Variants of a nanobody against an HMA domain-containing protein

The target was an HMA domain-containing protein from Flavobacteriaceae.

Target sequence: MILVFKTNIFKQLEFHVKALLYSLKNISTIDFDFEDCDKILRVEATEDLSSEIELLLNSKGFYCKELE

Starting nanobody, numbered sequentially rather than by an antibody scheme: QWQLVESGGGLVQAGGSLRLSCTASGFSVSTATMGWYRQTAGNEREWVAAITTDGNIGHADSVKGRFTISRDNAKNTVYLQMNSLKPEDTAVYYCAALDEAGAGSPDGESYWGQGTPVTVSS

The two are predicted to dock like this:
Amino acid sequence: MILVFKTNIFKQLEFHVKALLYSLKNISTIDFDFEDCDKILRVEATEDLSSEIELLLNSKGFYCKELE
Amino acid sequence: QWQLVESGGGLVQAGGSLRLSCTASGFSVSTATMGWYRQTAGNEREWVAAITTDGNIGHADSVKGRFTISRDNAKNTVYLQMNSLKPEDTAVYYCAALDEAGAGSPDGESYWGQGTPVTVSS
């Protein structure tokens, strides 16, 4: 399933955020749209990890909110 | 002045192994997110793996189970152990660092080494 979030993540932070998110189980793909004004994060996962992703990124000081 | 120096690249047969090293100077690898990228000619850099100061480790799906990132704080060095190498792993491998103190800021900077070439022949 594809999870989509609004964030404040800038391009230079890509590898840091990927390290955080790939530490969660069951993520297959992470894509960023840095040119979008909402800094869109797309996560392909085998289950609904939206709450876990928001909590993880918020705990590290990032804005992250699911677009659903 | 933050500097990163990669080493350990070279020519290897398919199915072989290499261990890349990235030695930092000007900062401690324990205070930065460290990572590896790779790039083939005419393409964008591809993220390979990273390790955060808290010990969160991620590997790209294409290398998962074959490549392992690790950190040796005493030597101020980050490693990429590359096993079961394939010809498609041929690239220039770059070490990268991000100061976590600048994370979440638009002014945060990332730092890059000069790269170490890896060639995997079939």

All structures and binding outcomes here were predicted by computation, and none was measured.

The first trial put methionine in place of Asp54, in the binder's CDR2. The starting design had no reliable pose, so the aspartate's contacts were unknown. The mutation was predicted to reduce affinity, and the start remained the current lead. The variant could not be placed reliably either, leaving no contacts to explain the loss.

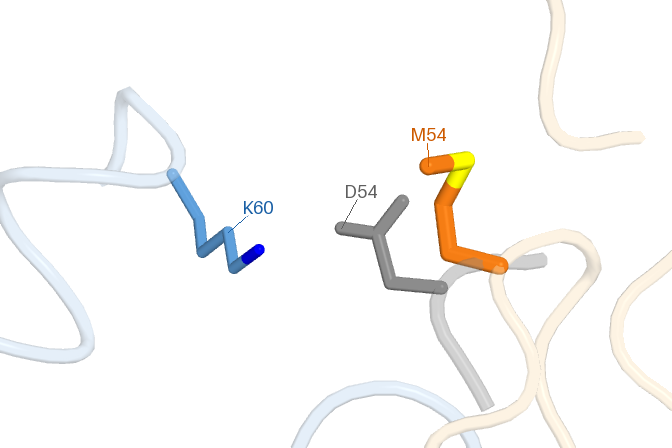
Methionine in place of binder Asp54, with the old side chain gray, the new one orange and target Lys60 blue. In every panel, a dashed line is a polar contact in that particular model; some don't hold up in repeat predictions, and the text doesn't count them.

The second trial put glutamine in place of Ser110, a CDR3 residue whose contacts were likewise unknown. The variant was predicted to bind more strongly and became the current lead. The complex now had a credible pose, with Gln110 resting against target Phe15. The longer side chain probably reached an aromatic surface that serine could not.

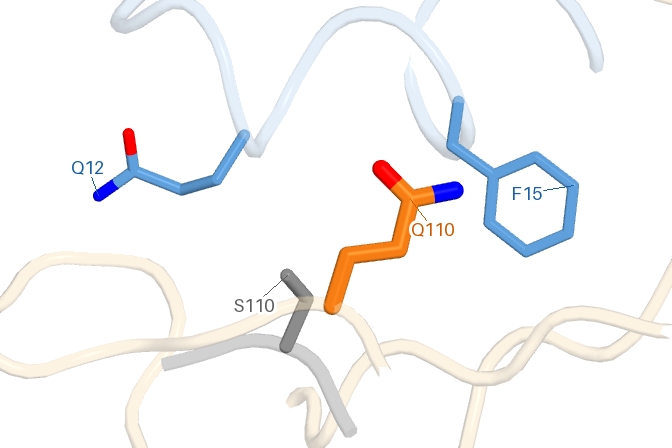
Glutamine in place of binder Ser110, with target Gln12 and Phe15.

Next came glycine in place of Ala50, a CDR2 residue that lay against target Phe15. In the model, this rendered the binder far less potent at binding, and alanine stayed. No dependable pose remained. Losing the methyl group may have left a gap beside the ring or loosened the binder's backbone.

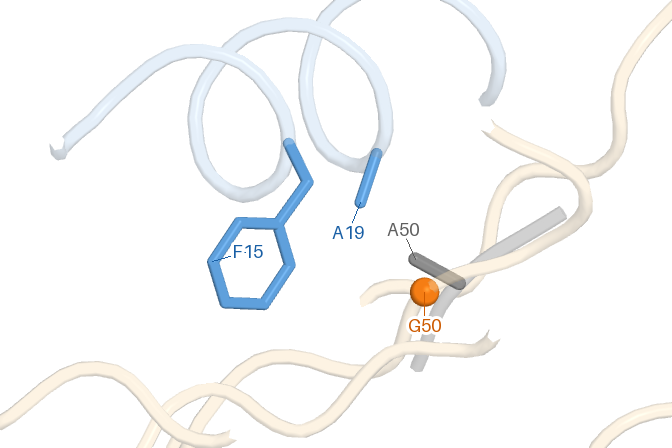
Glycine in place of binder Ala50, with target Phe15 and Ala19.

In CDR1, isoleucine was tried in place of Thr33, which touched target Phe15 and His16 and hydrogen-bonded to the histidine. The variant looked, in prediction, like a far worse binder than the current lead. Its placement was uncertain. Isoleucine branches as threonine does but lacks the hydroxyl, so a lost hydrogen bond was a plausible cause.

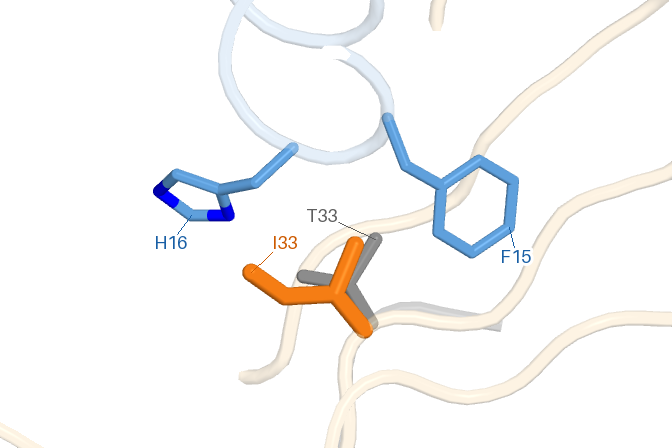
Isoleucine in place of binder Thr33, laid onto the earlier design's pose, with target Phe15 and His16.

The fifth trial put isoleucine in place of Gly58, a CDR2 residue that only grazed target Ala19, Tyr22 and Ser23. Compared with the current lead, this was predicted to reduce affinity greatly. No convincing pose emerged. Glycine's light contact may have reflected a close approach to the target helix, with little room for a side chain.

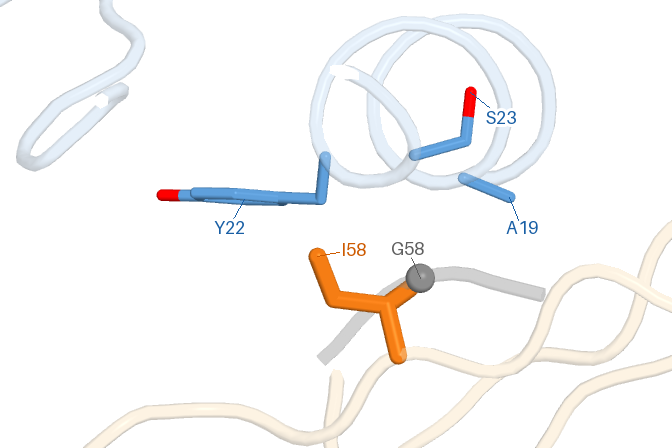
Isoleucine in place of binder Gly58, with target Ala19, Tyr22 and Ser23.

One position back, threonine went in place of Ile57, which brushed target Ala19 and Ser23. The variant was computed to bind much less strongly than the current lead and had no trustworthy pose. Such faint contacts did not explain so large a loss, although isoleucine may have supported the shape of CDR2.

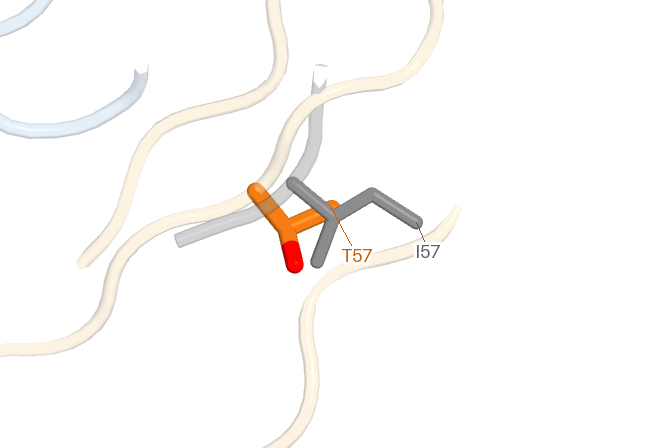
Threonine in place of binder Ile57, with no target residue close enough to draw.

The seventh trial put aspartate in place of Ala96, a CDR3 residue in contact with target Phe15. The mutation was predicted to make the binder far less potent and was dropped. The variant lacked a reliable pose. Burying a charge beside a phenyl ring would probably cost aspartate its surrounding water while offering no polar partner.

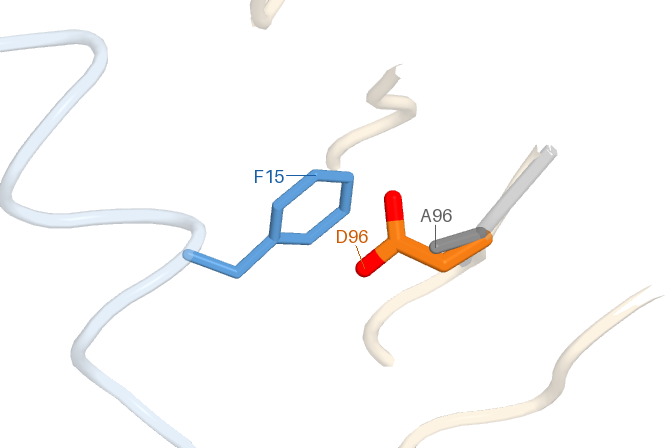
Aspartate in place of binder Ala96, laid onto the earlier design's pose, with target Phe15.

Glutamine was then tried in place of Gly58, the CDR2 residue that skimmed target Ala19, Tyr22 and Ser23. The modelled variant looked like a much worse binder than the current lead, and its position on the target was unresolved. Polar and nonpolar replacements had fared alike, suggesting a need for glycine's small size or its backbone freedom.

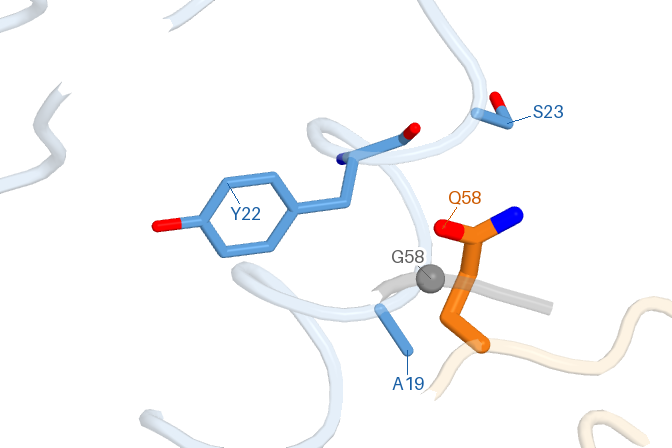
Glutamine in place of binder Gly58, with target Ala19, Tyr22 and Ser23.

The ninth trial put tryptophan in place of Leu98, in CDR3, which sat against target Gln12, Leu13 and Phe15. Predicted affinity fell far below that of the current lead. No clear pose survived. The large, rigid indole probably did not fit the space that leucine filled.

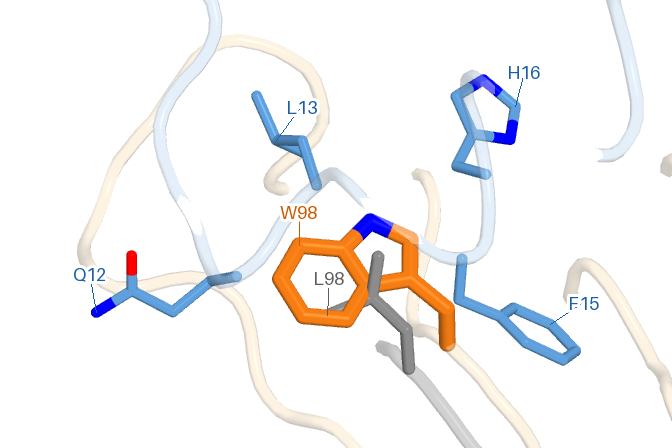
Tryptophan in place of binder Leu98, with target Gln12, Leu13, Phe15 and His16.

Further along CDR3, arginine went in place of Gly102, which made no consistent contact with the target. This variant was predicted to bind more strongly and became the current lead, retaining Gln110. Arginine found no steady partner either, so contacts did not explain the gain. An effect on loop shape or overall charge was possible.

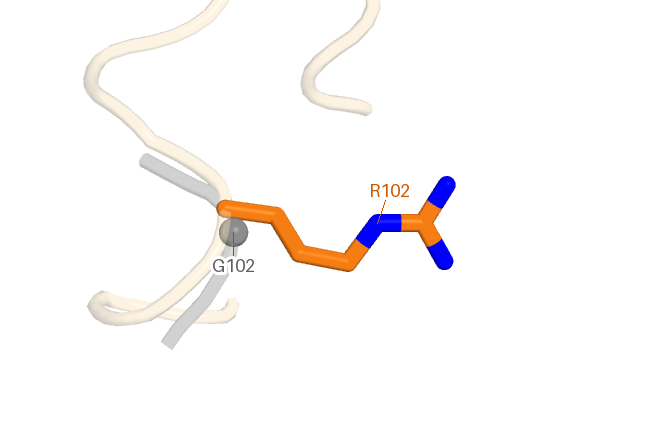
Arginine in place of binder Gly102, with no target residue close enough to draw.

The eleventh trial put isoleucine in place of Asn56, a CDR2 residue that leaned on target Leu20. By computation, this rendered the binder far more potent, and the mutation joined Gln110 and Arg102 in the current lead. Ile56 met the same leucine. The likely gain lay in the chemistry of that contact, since a hydrocarbon side chain suits a nonpolar neighbour better than an amide does.

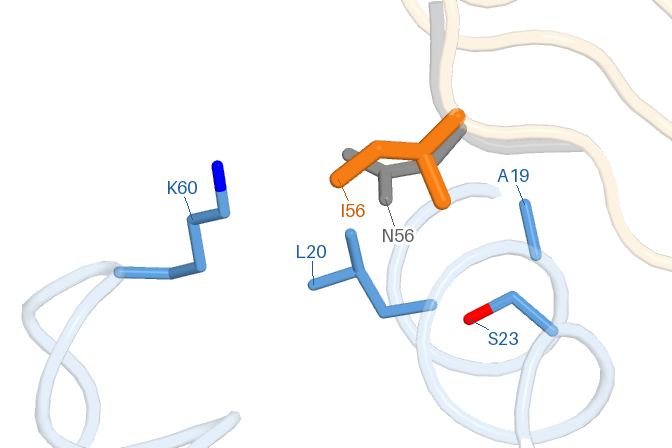
Isoleucine in place of binder Asn56, with target Ala19, Leu20, Ser23 and Lys60.

Phenylalanine was next tried in place of binder Ala50, which adjoined target Phe15. The prediction pointed to a far worse binder than the current lead, with no credible pose. Aromatic rings can pair favorably, but a space suited to a methyl group probably could not hold another ring.

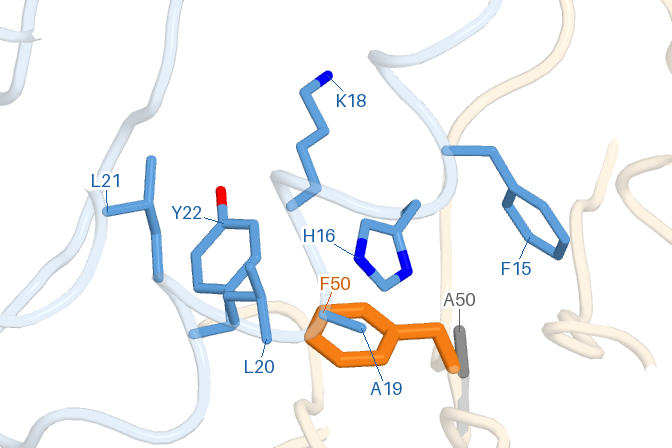
Phenylalanine in place of binder Ala50, laid onto the earlier design's pose, with target residues including Phe15, Lys18 and Ala19.

The thirteenth trial put valine in place of the same Ala50, beside target Phe15. This was predicted to reduce affinity sharply relative to the current lead, and the pose again became uncertain. With glycine, valine and phenylalanine all disfavored, the position appeared to need something very close to alanine's size.

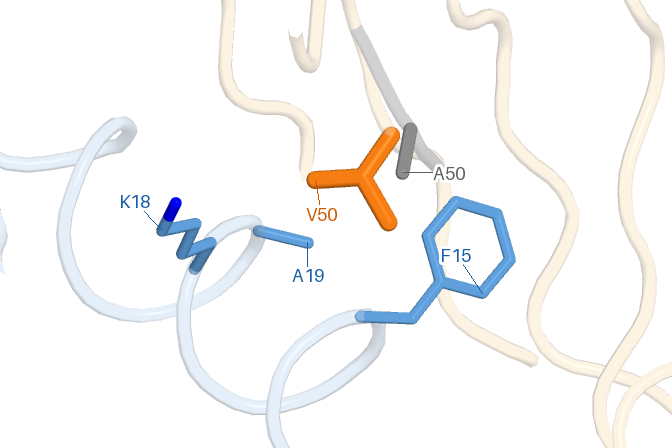
Valine in place of binder Ala50, laid onto the earlier design's pose, with target Phe15, Lys18 and Ala19.

Valine then went in place of binder Ala96, another neighbour of target Phe15. The variant was expected to bind about as strongly as the current lead, which was kept. Val96 still touched Phe15, but binder Leu98 and Gln110 no longer did, and Gln110 gained a hydrogen bond to the backbone of target Gln12. The site seemed to absorb a little nonpolar bulk by trading contacts.

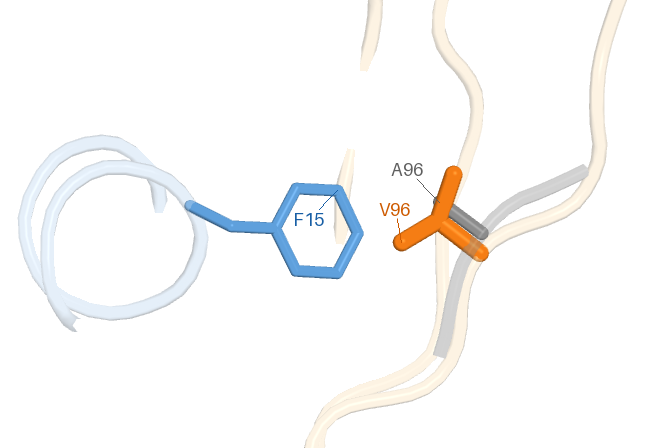
Valine in place of binder Ala96, with target Phe15.

The fifteenth trial repeated isoleucine in place of binder Thr33, now alongside Ile56 and Arg102. The threonine still touched target Phe15 and His16 and hydrogen-bonded to the latter. The mutation left the modelled binder far less potent and was not kept. This time a pose persisted, with Ile33 touching both residues, but the hydrogen bond vanished and binder Thr52 and Glu100 lost their packing against His16. The hydroxyl probably helped hold the histidine among these neighbours.

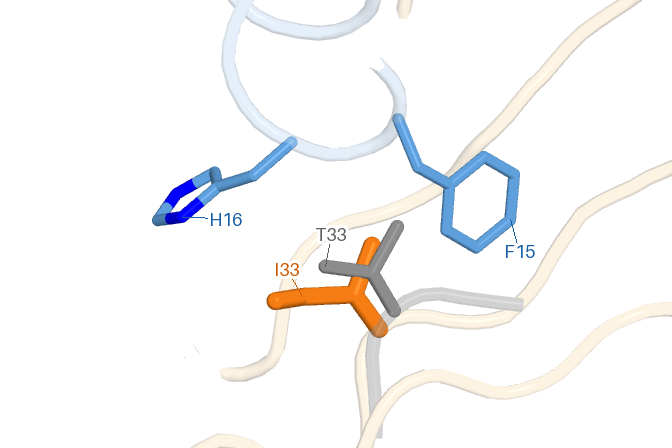
Isoleucine in place of binder Thr33, with target Phe15 and His16.

Next came tryptophan in place of binder Gln110, which lay against target Phe15. The variant looked, by computation, like a much worse binder than the current lead. Trp110 settled against target Gln12 instead, and binder Leu98 also lost its packing with Phe15. The bulky ring apparently disturbed the enclosure around that phenylalanine.

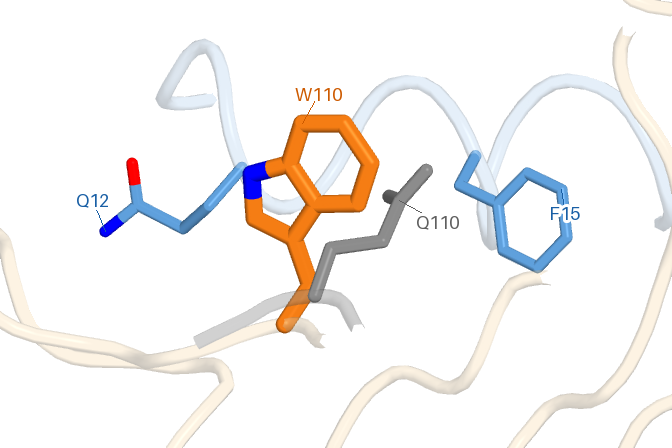
Tryptophan in place of binder Gln110, with target Gln12 and Phe15.

The seventeenth trial put glycine in place of binder Leu98, whose packing partner in the current lead was target Phe15. This was predicted to lower affinity greatly, and leucine stayed. Gly98 scarcely reached the ring, and the backbone of binder Ser105 lost its hydrogen bond to target Gln12. A new hydrogen bond from binder Glu100 to target His16 apparently could not offset the missing nonpolar surface.

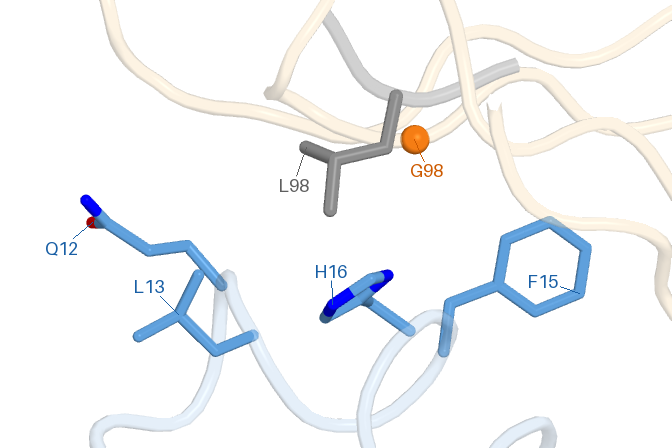
Glycine in place of binder Leu98, with target Gln12, Leu13, Phe15 and His16.

Histidine was then tried in place of the same Leu98, next to target Phe15. The variant was predicted to bind less strongly than the current lead and was set aside. His98 hydrogen-bonded to the backbone of target Gln12 but gave up the packing against Phe15. Its intermediate size and new bond may explain why it cost less than glycine or tryptophan.

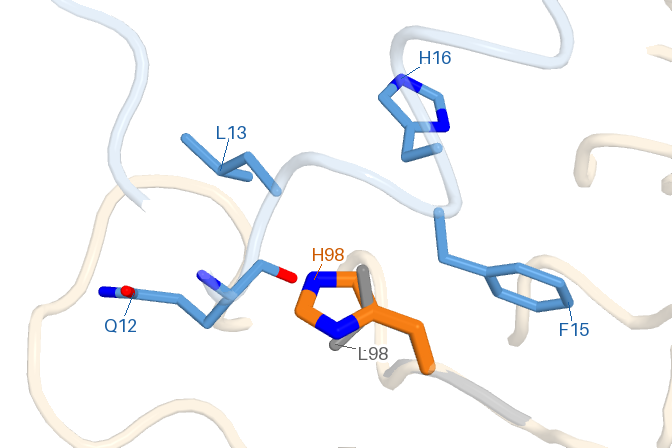
Histidine in place of binder Leu98, with target Gln12, Leu13, Phe15 and His16.

The best design overall carried isoleucine in place of Asn56, arginine in place of Gly102 and glutamine in place of Ser110. It had a confidently modelled interface and was predicted to bind far better than the start.

Final sequence: QWQLVESGGGLVQAGGSLRLSCTASGFSVSTATMGWYRQTAGNEREWVAAITTDGIIGHADSVKGRFTISRDNAKNTVYLQMNSLKPEDTAVYYCAALDEARAGSPDGEQYWGQGTPVTVSS

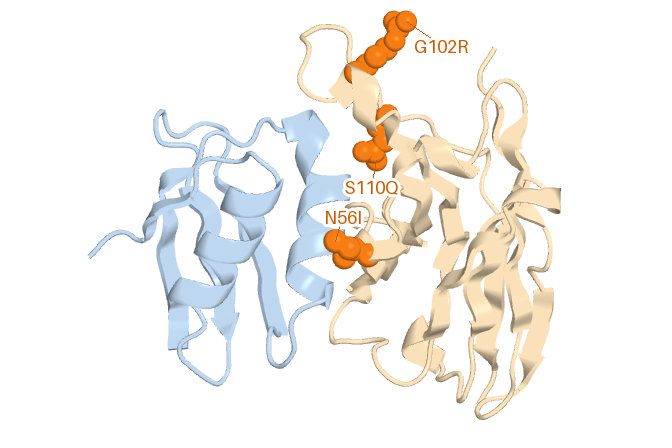
The whole final complex, with the target pale blue, the binder pale orange and the side chains that differ from the start as orange spheres.

Above all, the predictions favored a snug, largely nonpolar enclosure for target Phe15, formed by binder Thr33, Tyr37, Trp47, Ala50, Ala96, Leu98 and Gln110. Among the residues tried, they preferred alanine at 50, alanine or valine at 96, leucine at 98 and glutamine at 110. Along the same helix, target His16 was best served by the hydroxyl of binder Thr33, flanked by Thr52 and Glu100, and target Leu20 by a nonpolar side chain at binder position 56. Binder Ile57, Gly58 and Arg102 were also favored despite little or no direct contact.

Other contacts completed the modelled interface. Binder Asp54 formed a salt bridge with target Lys60, which may explain why methionine fared worse there. In the binder's framework, Trp47 and Lys64 hydrogen-bonded to the target backbone at Phe15 and Tyr22 respectively, while the CDR3 backbone at Ala103 and Ser105 bonded to target Gln12. No trial tested those four binder positions.

The predictions argued against crowding or hollowing out the pocket for target Phe15, placing a negative charge in it at binder position 96, removing the hydroxyl at 33, or adding a sizeable side chain at 58.